The target is a DNA-binding NarL/FixJ family response regulator, or possibly one domain of it.

Target sequence: MEAANRGNGRDRDVLRLLYQGLDDATVARRLGVSHRTVQRRVQRIMTDLGVSGRFALGAKAQELGLIFGINQSANSPGG

Starting nanobody: QVQLVESGGGLVQAGGSLRLSCAASGSSYDFIFMGWYRQAPGKQRELVAAILRGGSTFYGDFVKGRFTISRGNAKNTVYLQMNSLSVEDTAVYYCAAHQNTYGESEDNYWGQGTQVTVSS

A model of the two together, with the target as the first chain:
């Protein structure tokens, strides 16, 4: 359990489960990680995206297509 | 003025590998996001891979561990290593970058795209 990048591919899973309305404890159980690990991943992504708070995190992450794929409601490239 | 320049696309046999590169030309920038999207004919554009300033990476579900995104030593360059390619990976691949100027989408930059064609 010492590889720093283990579970980096799971950040999208964390965001998707939070989007469904699950709390951190439930997300942690679902992914087989600790509650603290979920909190740490969320904080890291917020820091990386330059946002504060989970509402802003969700909005910015989805604007970039990080939760679901880019859909017709995402920013238009013609714009 | 920022322009994103992709390279490394082309024709490859199924099972093969390609490495895509994208560099921002002009002034040096510290993008919060750089990534790759792809679009096949008749399909919607979809996320392939993204890397954030702090090193967090995201991959589309279809990638299944086959692709790896990384940043170059210069913070304005991103690479996509694509292994175990299949015909379904055939698409135009677009580089994208986002510079955070207080949350406005007008700071999203796109490359012109590079064609990847996988033959069986």
């Amino acid at each position: 359990m010492e590889a720093a990048n283990r579970g980096n591919g799971r950040d999208r899973d964390v965001l998707r489960l939070l989007y469904q309305g699950l709390d951190d404890a439930t997300v942690a159980r679902r992914l087989g990680v600790s509650h603290r690990t979920v909190q740490r991943r969320v904080q890291r992504i917020m820091t990386d995206l330059g946002v504060s708070g989970r509402f802003a995190l969700g909005a910015k992450a989805q604007e970039l297509g990080l939760i679901f794929g880019i859909n017709q409601s995402a920013n238009s490239p013609g714009g | 003025q920022v322009q994103l320049v992709e390279s490394g696309g082309g024709l490859v046999q199924a099972g093969g590998s390609l490495r895509l590169s994208c560099a921002a030309s002009g002034s040096s920038y510290d993008f919060i996001f750089m990534g790759w999207y792809r679009q096949a004919p008749g399909k919607q554009r979809e996320l392939v891979a993204a890397i954030l300033r702090g090193g967090s990476t995201f991959y589309g579900d279809f990638v299944k561990g086959r692709f790896t995104i990384s940043r170059g030593n210069a913070k304005n360059t991103v690479y996509l290593q694509m292994n175990s390619l299949s015909v379904e990976d055939t698409a135009v691949y677009y580089c994208a970058a986002h510079q955070n100027t207080y949350g406005e989408s007008e700071d999203n930059y796109w490359g012109q795209g590079t064609q990847v064609t996988v033959s069986s």

All structures and binding effects here were predicted by a model, and none was measured in an experiment.

The first mutant combined T57I in CDR2 with H98L and E106Q in CDR3 (numbered sequentially along the chain). If these replacements were made, the prediction ran, the nanobody would bind better. His98 had hydrogen-bonded to the target's Lys60 and rested against its Leu64. Leu98 kept the Leu64 contact, while Gln106 took up the bond to Lys60, where Glu106 had had no steady partner. Position 57 only grazed the target either way. The new division of labor may have helped, though no single replacement could be credited. This mutant became the running best.

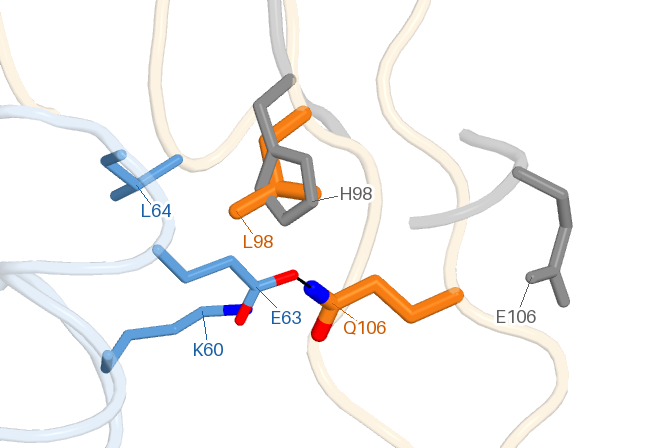
H98L and E106Q beside the target's Lys60, Glu63 and Leu64, with old side chains in gray, new ones in orange and target residues in blue. Here and below, any dashes link polar atoms that lie close in one sampled model; some don't hold up in repeat predictions, and the text doesn't count them.

The CDR2 replacement Y59A left predicted binding about as it was, and was not kept. Alanine gave up the tyrosine's contact with the target's Asn8 but preserved the hydrogen bond to its Arg12. That bond came from the binder's backbone, so it needed no ring.

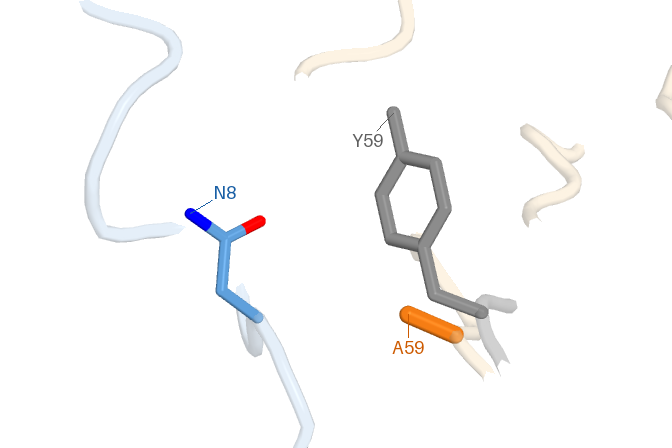
Y59A near the target's Asn8.

The model's guess was that F33W, in CDR1, weakened binding. Both rings lay against the target's Leu64, so the contacts alone did not explain the loss. The bulkier tryptophan may have fitted less comfortably, and Phe33 stayed.

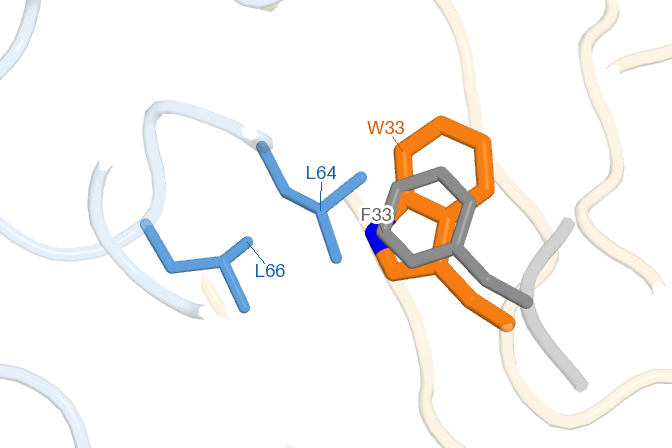
F33W with the target's Leu64 and Leu66.

Versus the running best, S56K in CDR2 was predicted to bind about equally well. Ser56 had hydrogen-bonded to the target's Asp48. Lysine instead formed a salt bridge with the target's Asp11 and touched its Ile45, but came close to its positively charged Arg41. The binder also shifted, adding contacts with the target's Glu63, Gly69 and Ile70. Gains and costs apparently canceled, and serine was retained.

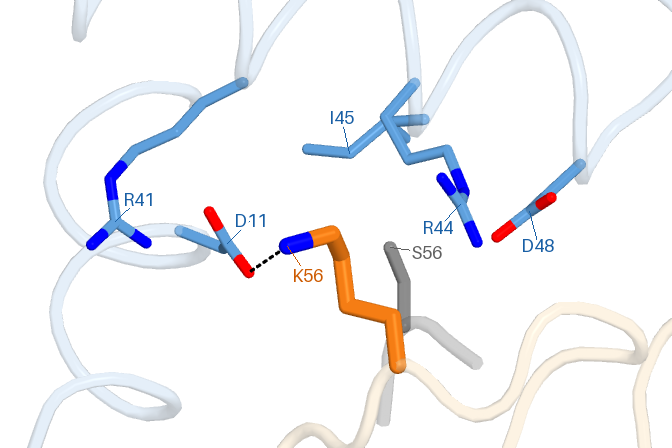
S56K among the target's Asp11, Arg41, Arg44, Ile45 and Asp48.

All told, the A50F mutant was expected to bind more weakly, and it was dropped. Ala50, in CDR2, had just brushed the target's Leu66, and with phenylalanine there the binder could not be placed reliably. A space that held a methyl group probably had no room for a ring.

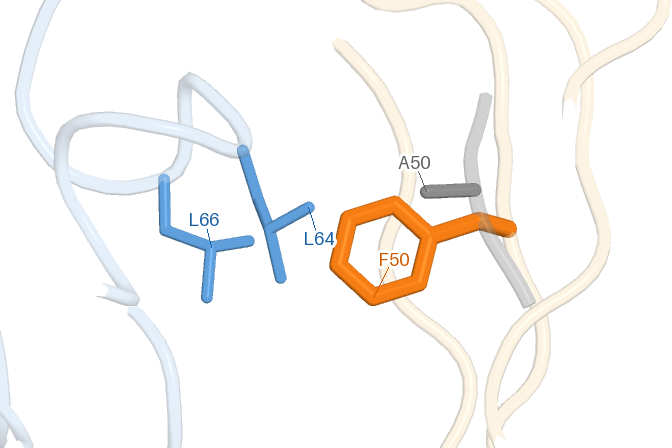
A50F with the target's Leu64 and Leu66.

If F33V, L52M and L98K were made together, one in each CDR, the binder was predicted to bind worse. Val33 still met the target's Leu64, and Met52 kept leucine's contacts with the target's Asp48 and Leu49 while adding its Leu66. Lys98 gained a salt bridge to the target's Glu63 but pressed against its Lys60. Repulsion between the lysines or loss of the ring at 33 could have been responsible, but the effects could not be separated. None of the three was kept.

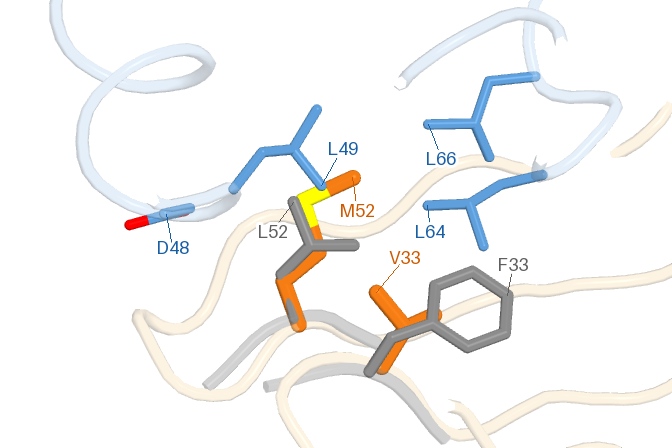
L52M and F33V with the target's Asp48, Leu49, Leu64 and Leu66.

In the binder's CDR2, G54E weakened predicted binding. Glycine had sat lightly beside the target's Asp48, and glutamate put a second negative charge against it, a likely source of repulsion. The hydrogen bond from the binder's Gln106 to the target's Lys60 disappeared as well. Gly54 stayed.

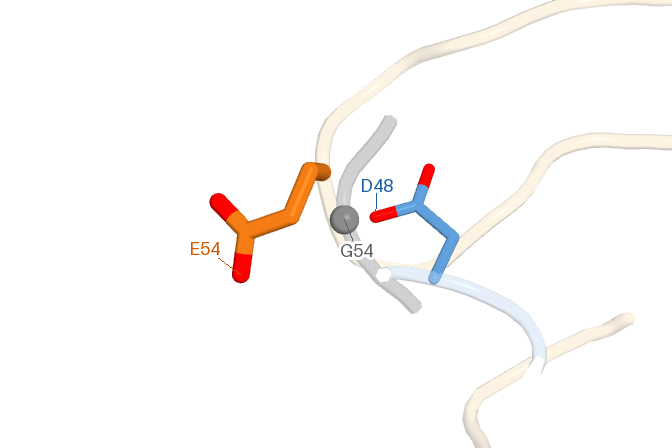
G54E next to the target's Asp48.

The model's guess was that L52N and F58D in CDR2, together with T101Y in CDR3, weakened binding severely. Leu52 had covered the target's Asp48 and Leu49, and Phe58 had nestled among its Asp11, Arg12, Leu15, Ile45 and Leu66, whereas Thr101 had no lasting contact. The mutant yielded no trustworthy complex and was discarded. Making two hydrophobic contact residues polar was the likeliest cause, although neither replacement was tested alone.

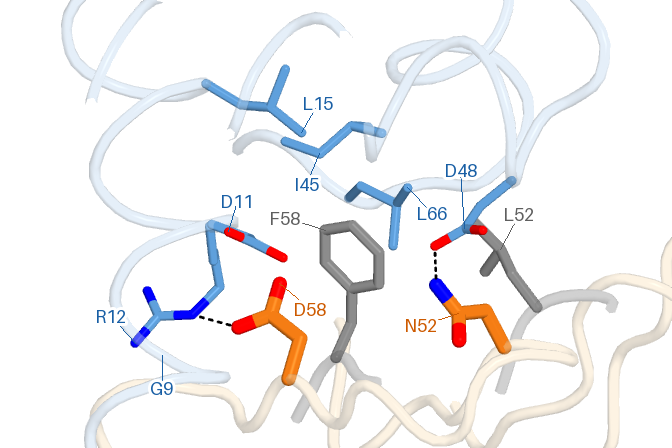
F58D and L52N with target residues including Asp11, Arg12, Leu15, Ile45, Asp48 and Leu66.

Versus the running best, S56R bound about equally well in the model. Arginine traded serine's hydrogen bonds for salt bridges to the target's Asp11 and Asp48, but also approached its Arg41 and Arg44. The binder shifted and gained hydrogen bonds to the target's Glu63 and Ile70. As with lysine, this patch of mixed charges seemed to repel about as much as it attracted, and the replacement was not kept.

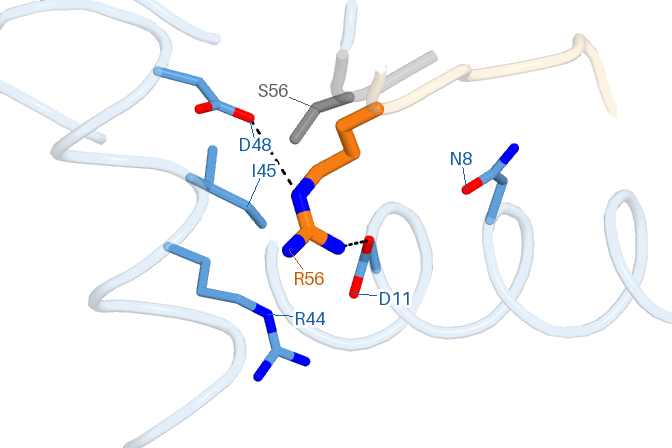
S56R among the target's Asn8, Asp11, Arg44, Ile45 and Asp48.

All told, the F33Y mutant was computed to bind more weakly. Tyrosine added only a hydroxyl to the ring that had lain on the target's Leu64, yet no dependable binding arrangement emerged. Together with the tryptophan result, this suggested a snug, nonpolar site with little tolerance for extra bulk or polarity. Phenylalanine remained.

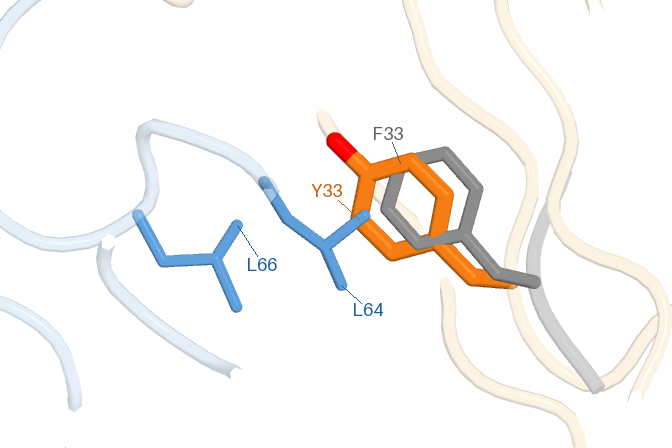
F33Y with the target's Leu64 and Leu66.

If E104R was made in CDR3, the nanobody was expected to bind better. Neither glutamate nor arginine held a steady contact with the target. Elsewhere, the binder's Leu47 gained a contact with the target's Gly65, and the binder's Tyr37 lost one with the target's Ile70. These changes offered no clear explanation, though reversing a charge could have altered the loop's shape or longer-range electrostatics. The mutant became the running best.

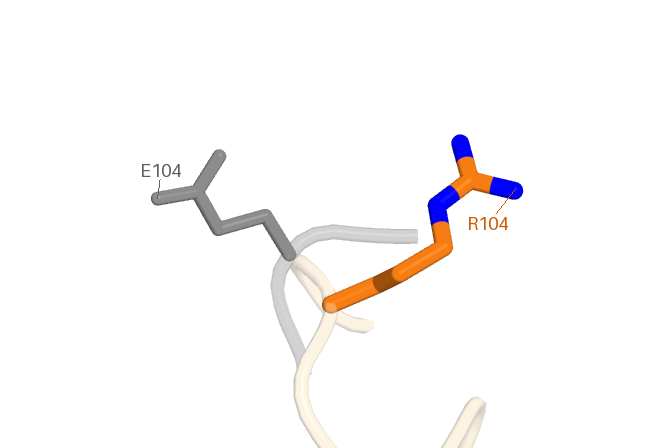
E104R, with the old binder laid onto the new pose and no target residue near enough to draw.

The CDR1 replacement I32N strengthened predicted binding. Isoleucine had leaned on the target's Leu49, whereas asparagine hydrogen-bonded to the backbone of its Asp48. The binder's Arg45 also picked up a contact with the target's Ser76. Asp48 lay near the end of a helix, where backbone carbonyls often lack partners, so an amide plausibly suited the spot. I32N joined the running best.

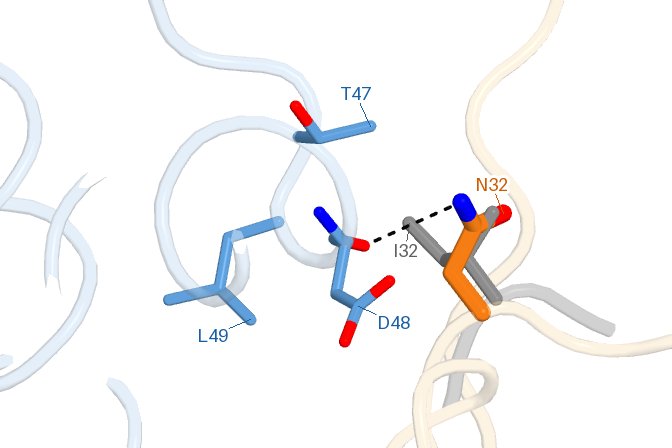
I32N beside the target's Thr47, Asp48 and Leu49.

The model's guess was that S56I weakened binding. In the current running best, Ser56 hydrogen-bonded to the target's Asp11. Isoleucine's side chain could not do that, and settled against the target's Arg44 and Ile45. The binder shifted, bringing its Asn32 onto the target's Leu49 but losing framework contacts with the target's Asn71 and Ser76. Since lysine and arginine had been tolerated, the position seemed to prefer a polar side chain. Serine stayed.

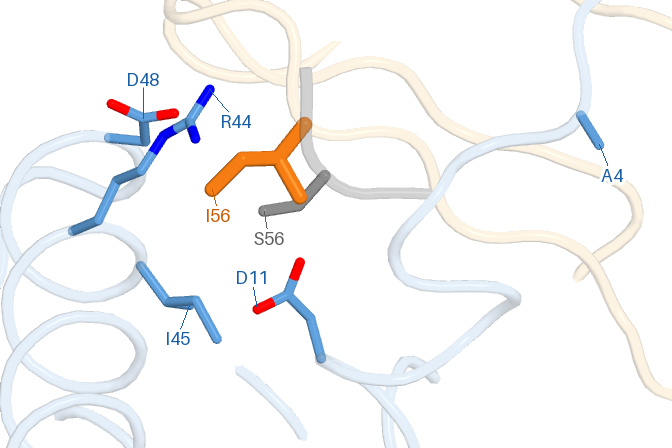
S56I among the target's Ala4, Asp11, Arg44, Ile45 and Asp48.

Versus the running best, D107Y in CDR3 was predicted to bind about as well, and it was not adopted. Neither residue engaged the target consistently. The binder's Arg45 no longer rested on the target's Ser76, at little apparent cost.

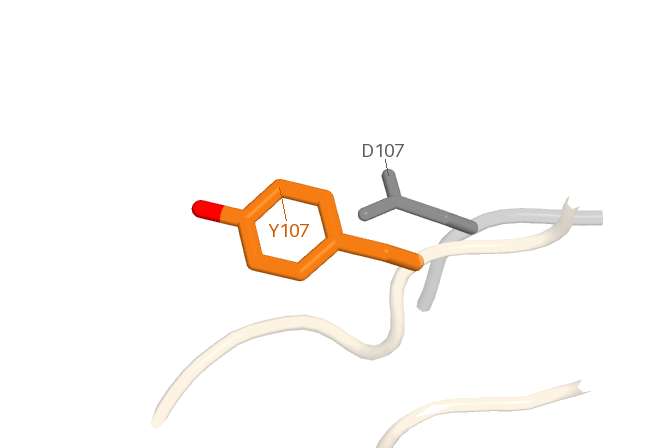
D107Y, with no target residue close enough to be shown.

All told, the Q106L mutant bound much the same in the model. Glutamine had hydrogen-bonded to the target's Lys60 and the backbone of its Leu49. Leucine lay against the target's Leu49 and Gly50 instead, while the binder's Leu98 closed in on the target's Leu64. Nonpolar contact apparently made up for the lost bonds, but with no net gain, Gln106 remained.

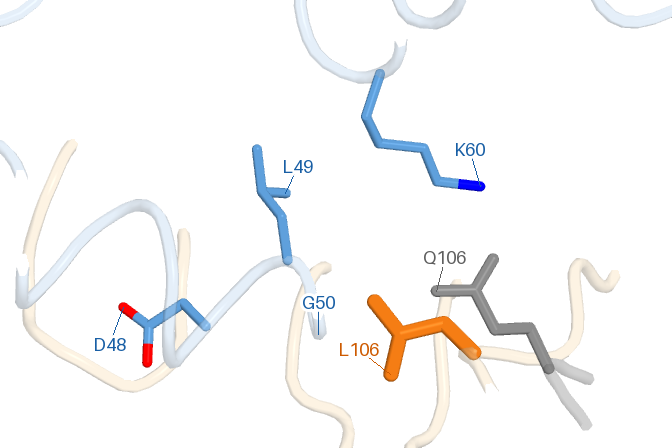
Q106L with the target's Asp48, Leu49, Gly50 and Lys60.

If N108T was made in CDR3, the binder was expected to bind about equally well. Asparagine had skimmed the target's Glu63, and threonine skimmed its Leu64. Framework contacts were lost at the target's Asn71 and reshuffled at its Ile70, and the binder's Leu98 met the target's Lys60. The position looked peripheral, and the replacement was left behind.

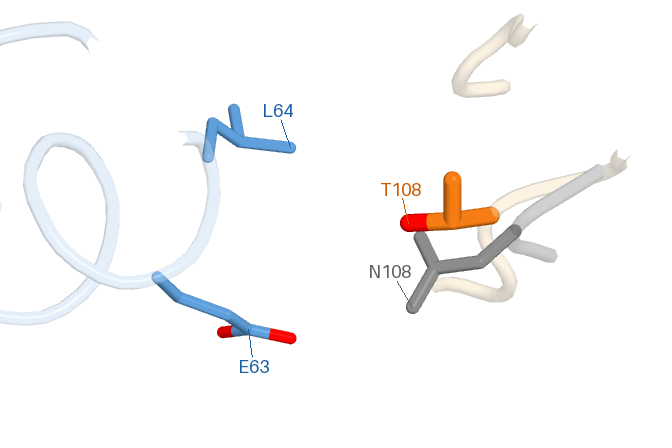
N108T near the target's Glu63 and Leu64.

In the binder's CDR3, L98N greatly weakened predicted binding and was rejected. Leucine had only lightly touched the target's Lys60 and Leu64 in the running best, and asparagine kept just the touch on Lys60. That small difference hardly explained so large a loss, but the changes spread. The binder's Phe33 lost the target's Leu66, its Gln44 lost the target's Ile70, and its Tyr37 moved from the target's Asn71 to Ile70. Leu98 may have supported the surrounding hydrophobic cluster in a way a polar amide could not.

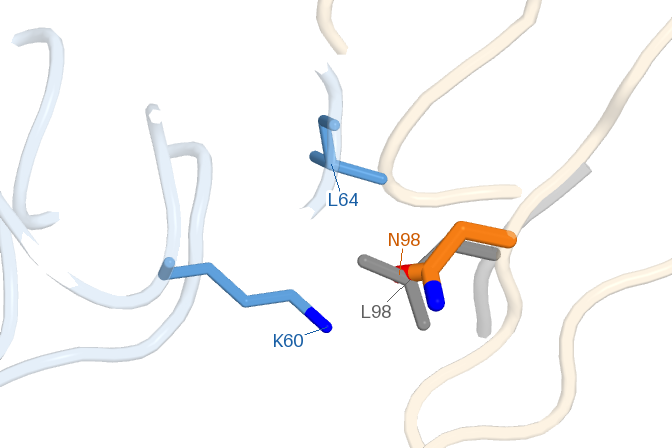
L98N near the target's Lys60 and Leu64.

The best design overall carried I32N, T57I, H98L, E104R and E106Q. It was predicted to bind far better than the starting nanobody, with moderate confidence in the modeled interface.

Final sequence: QVQLVESGGGLVQAGGSLRLSCAASGSSYDFNFMGWYRQAPGKQRELVAAILRGGSIFYGDFVKGRFTISRGNAKNTVYLQMNSLSVEDTAVYYCAALQNTYGRSQDNYWGQGTQVTVSS

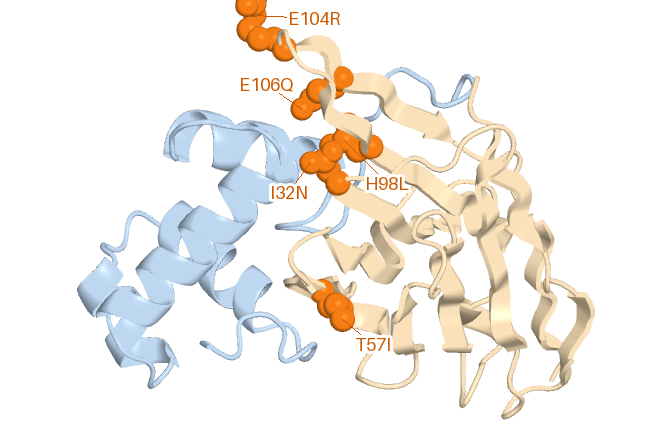
The whole final complex, with the target in pale blue, the binder in pale orange and side chains that differ from the start as orange spheres.

Against this target, the predictions favored a closely fitted hydrophobic center. The binder's Phe33 covered the target's Leu64 and Leu66, its Phe58 lay across the target's Asp11, Arg12, Leu15 and Leu66, and its Leu52 met the target's Asp48 and Leu49. Leucine at binder position 98 mattered more than its light contacts suggested. The framework's Tyr37, Gln44, Arg45 and Leu47 extended the interface along the target from Leu64 to Ser76, and its Asp61 formed salt bridges with the target's Arg12 and Arg16, though none of these was varied.

Around that center, the predictions favored modest polar side chains on the binder: asparagine at 32 for the backbone of the target's Asp48, and serine at 56 for its Asp11. Binder position 106 accepted glutamine or leucine, positions 59, 107 and 108 tolerated the replacements tried, and arginine beat glutamate at 104 without a steady contact. The predictions argued against a larger ring at 33, bulk at 50, a negative charge at 54, isoleucine at 56 and, most strongly, small polar residues in place of Leu98 or, probably, the Leu52 and Phe58 pair.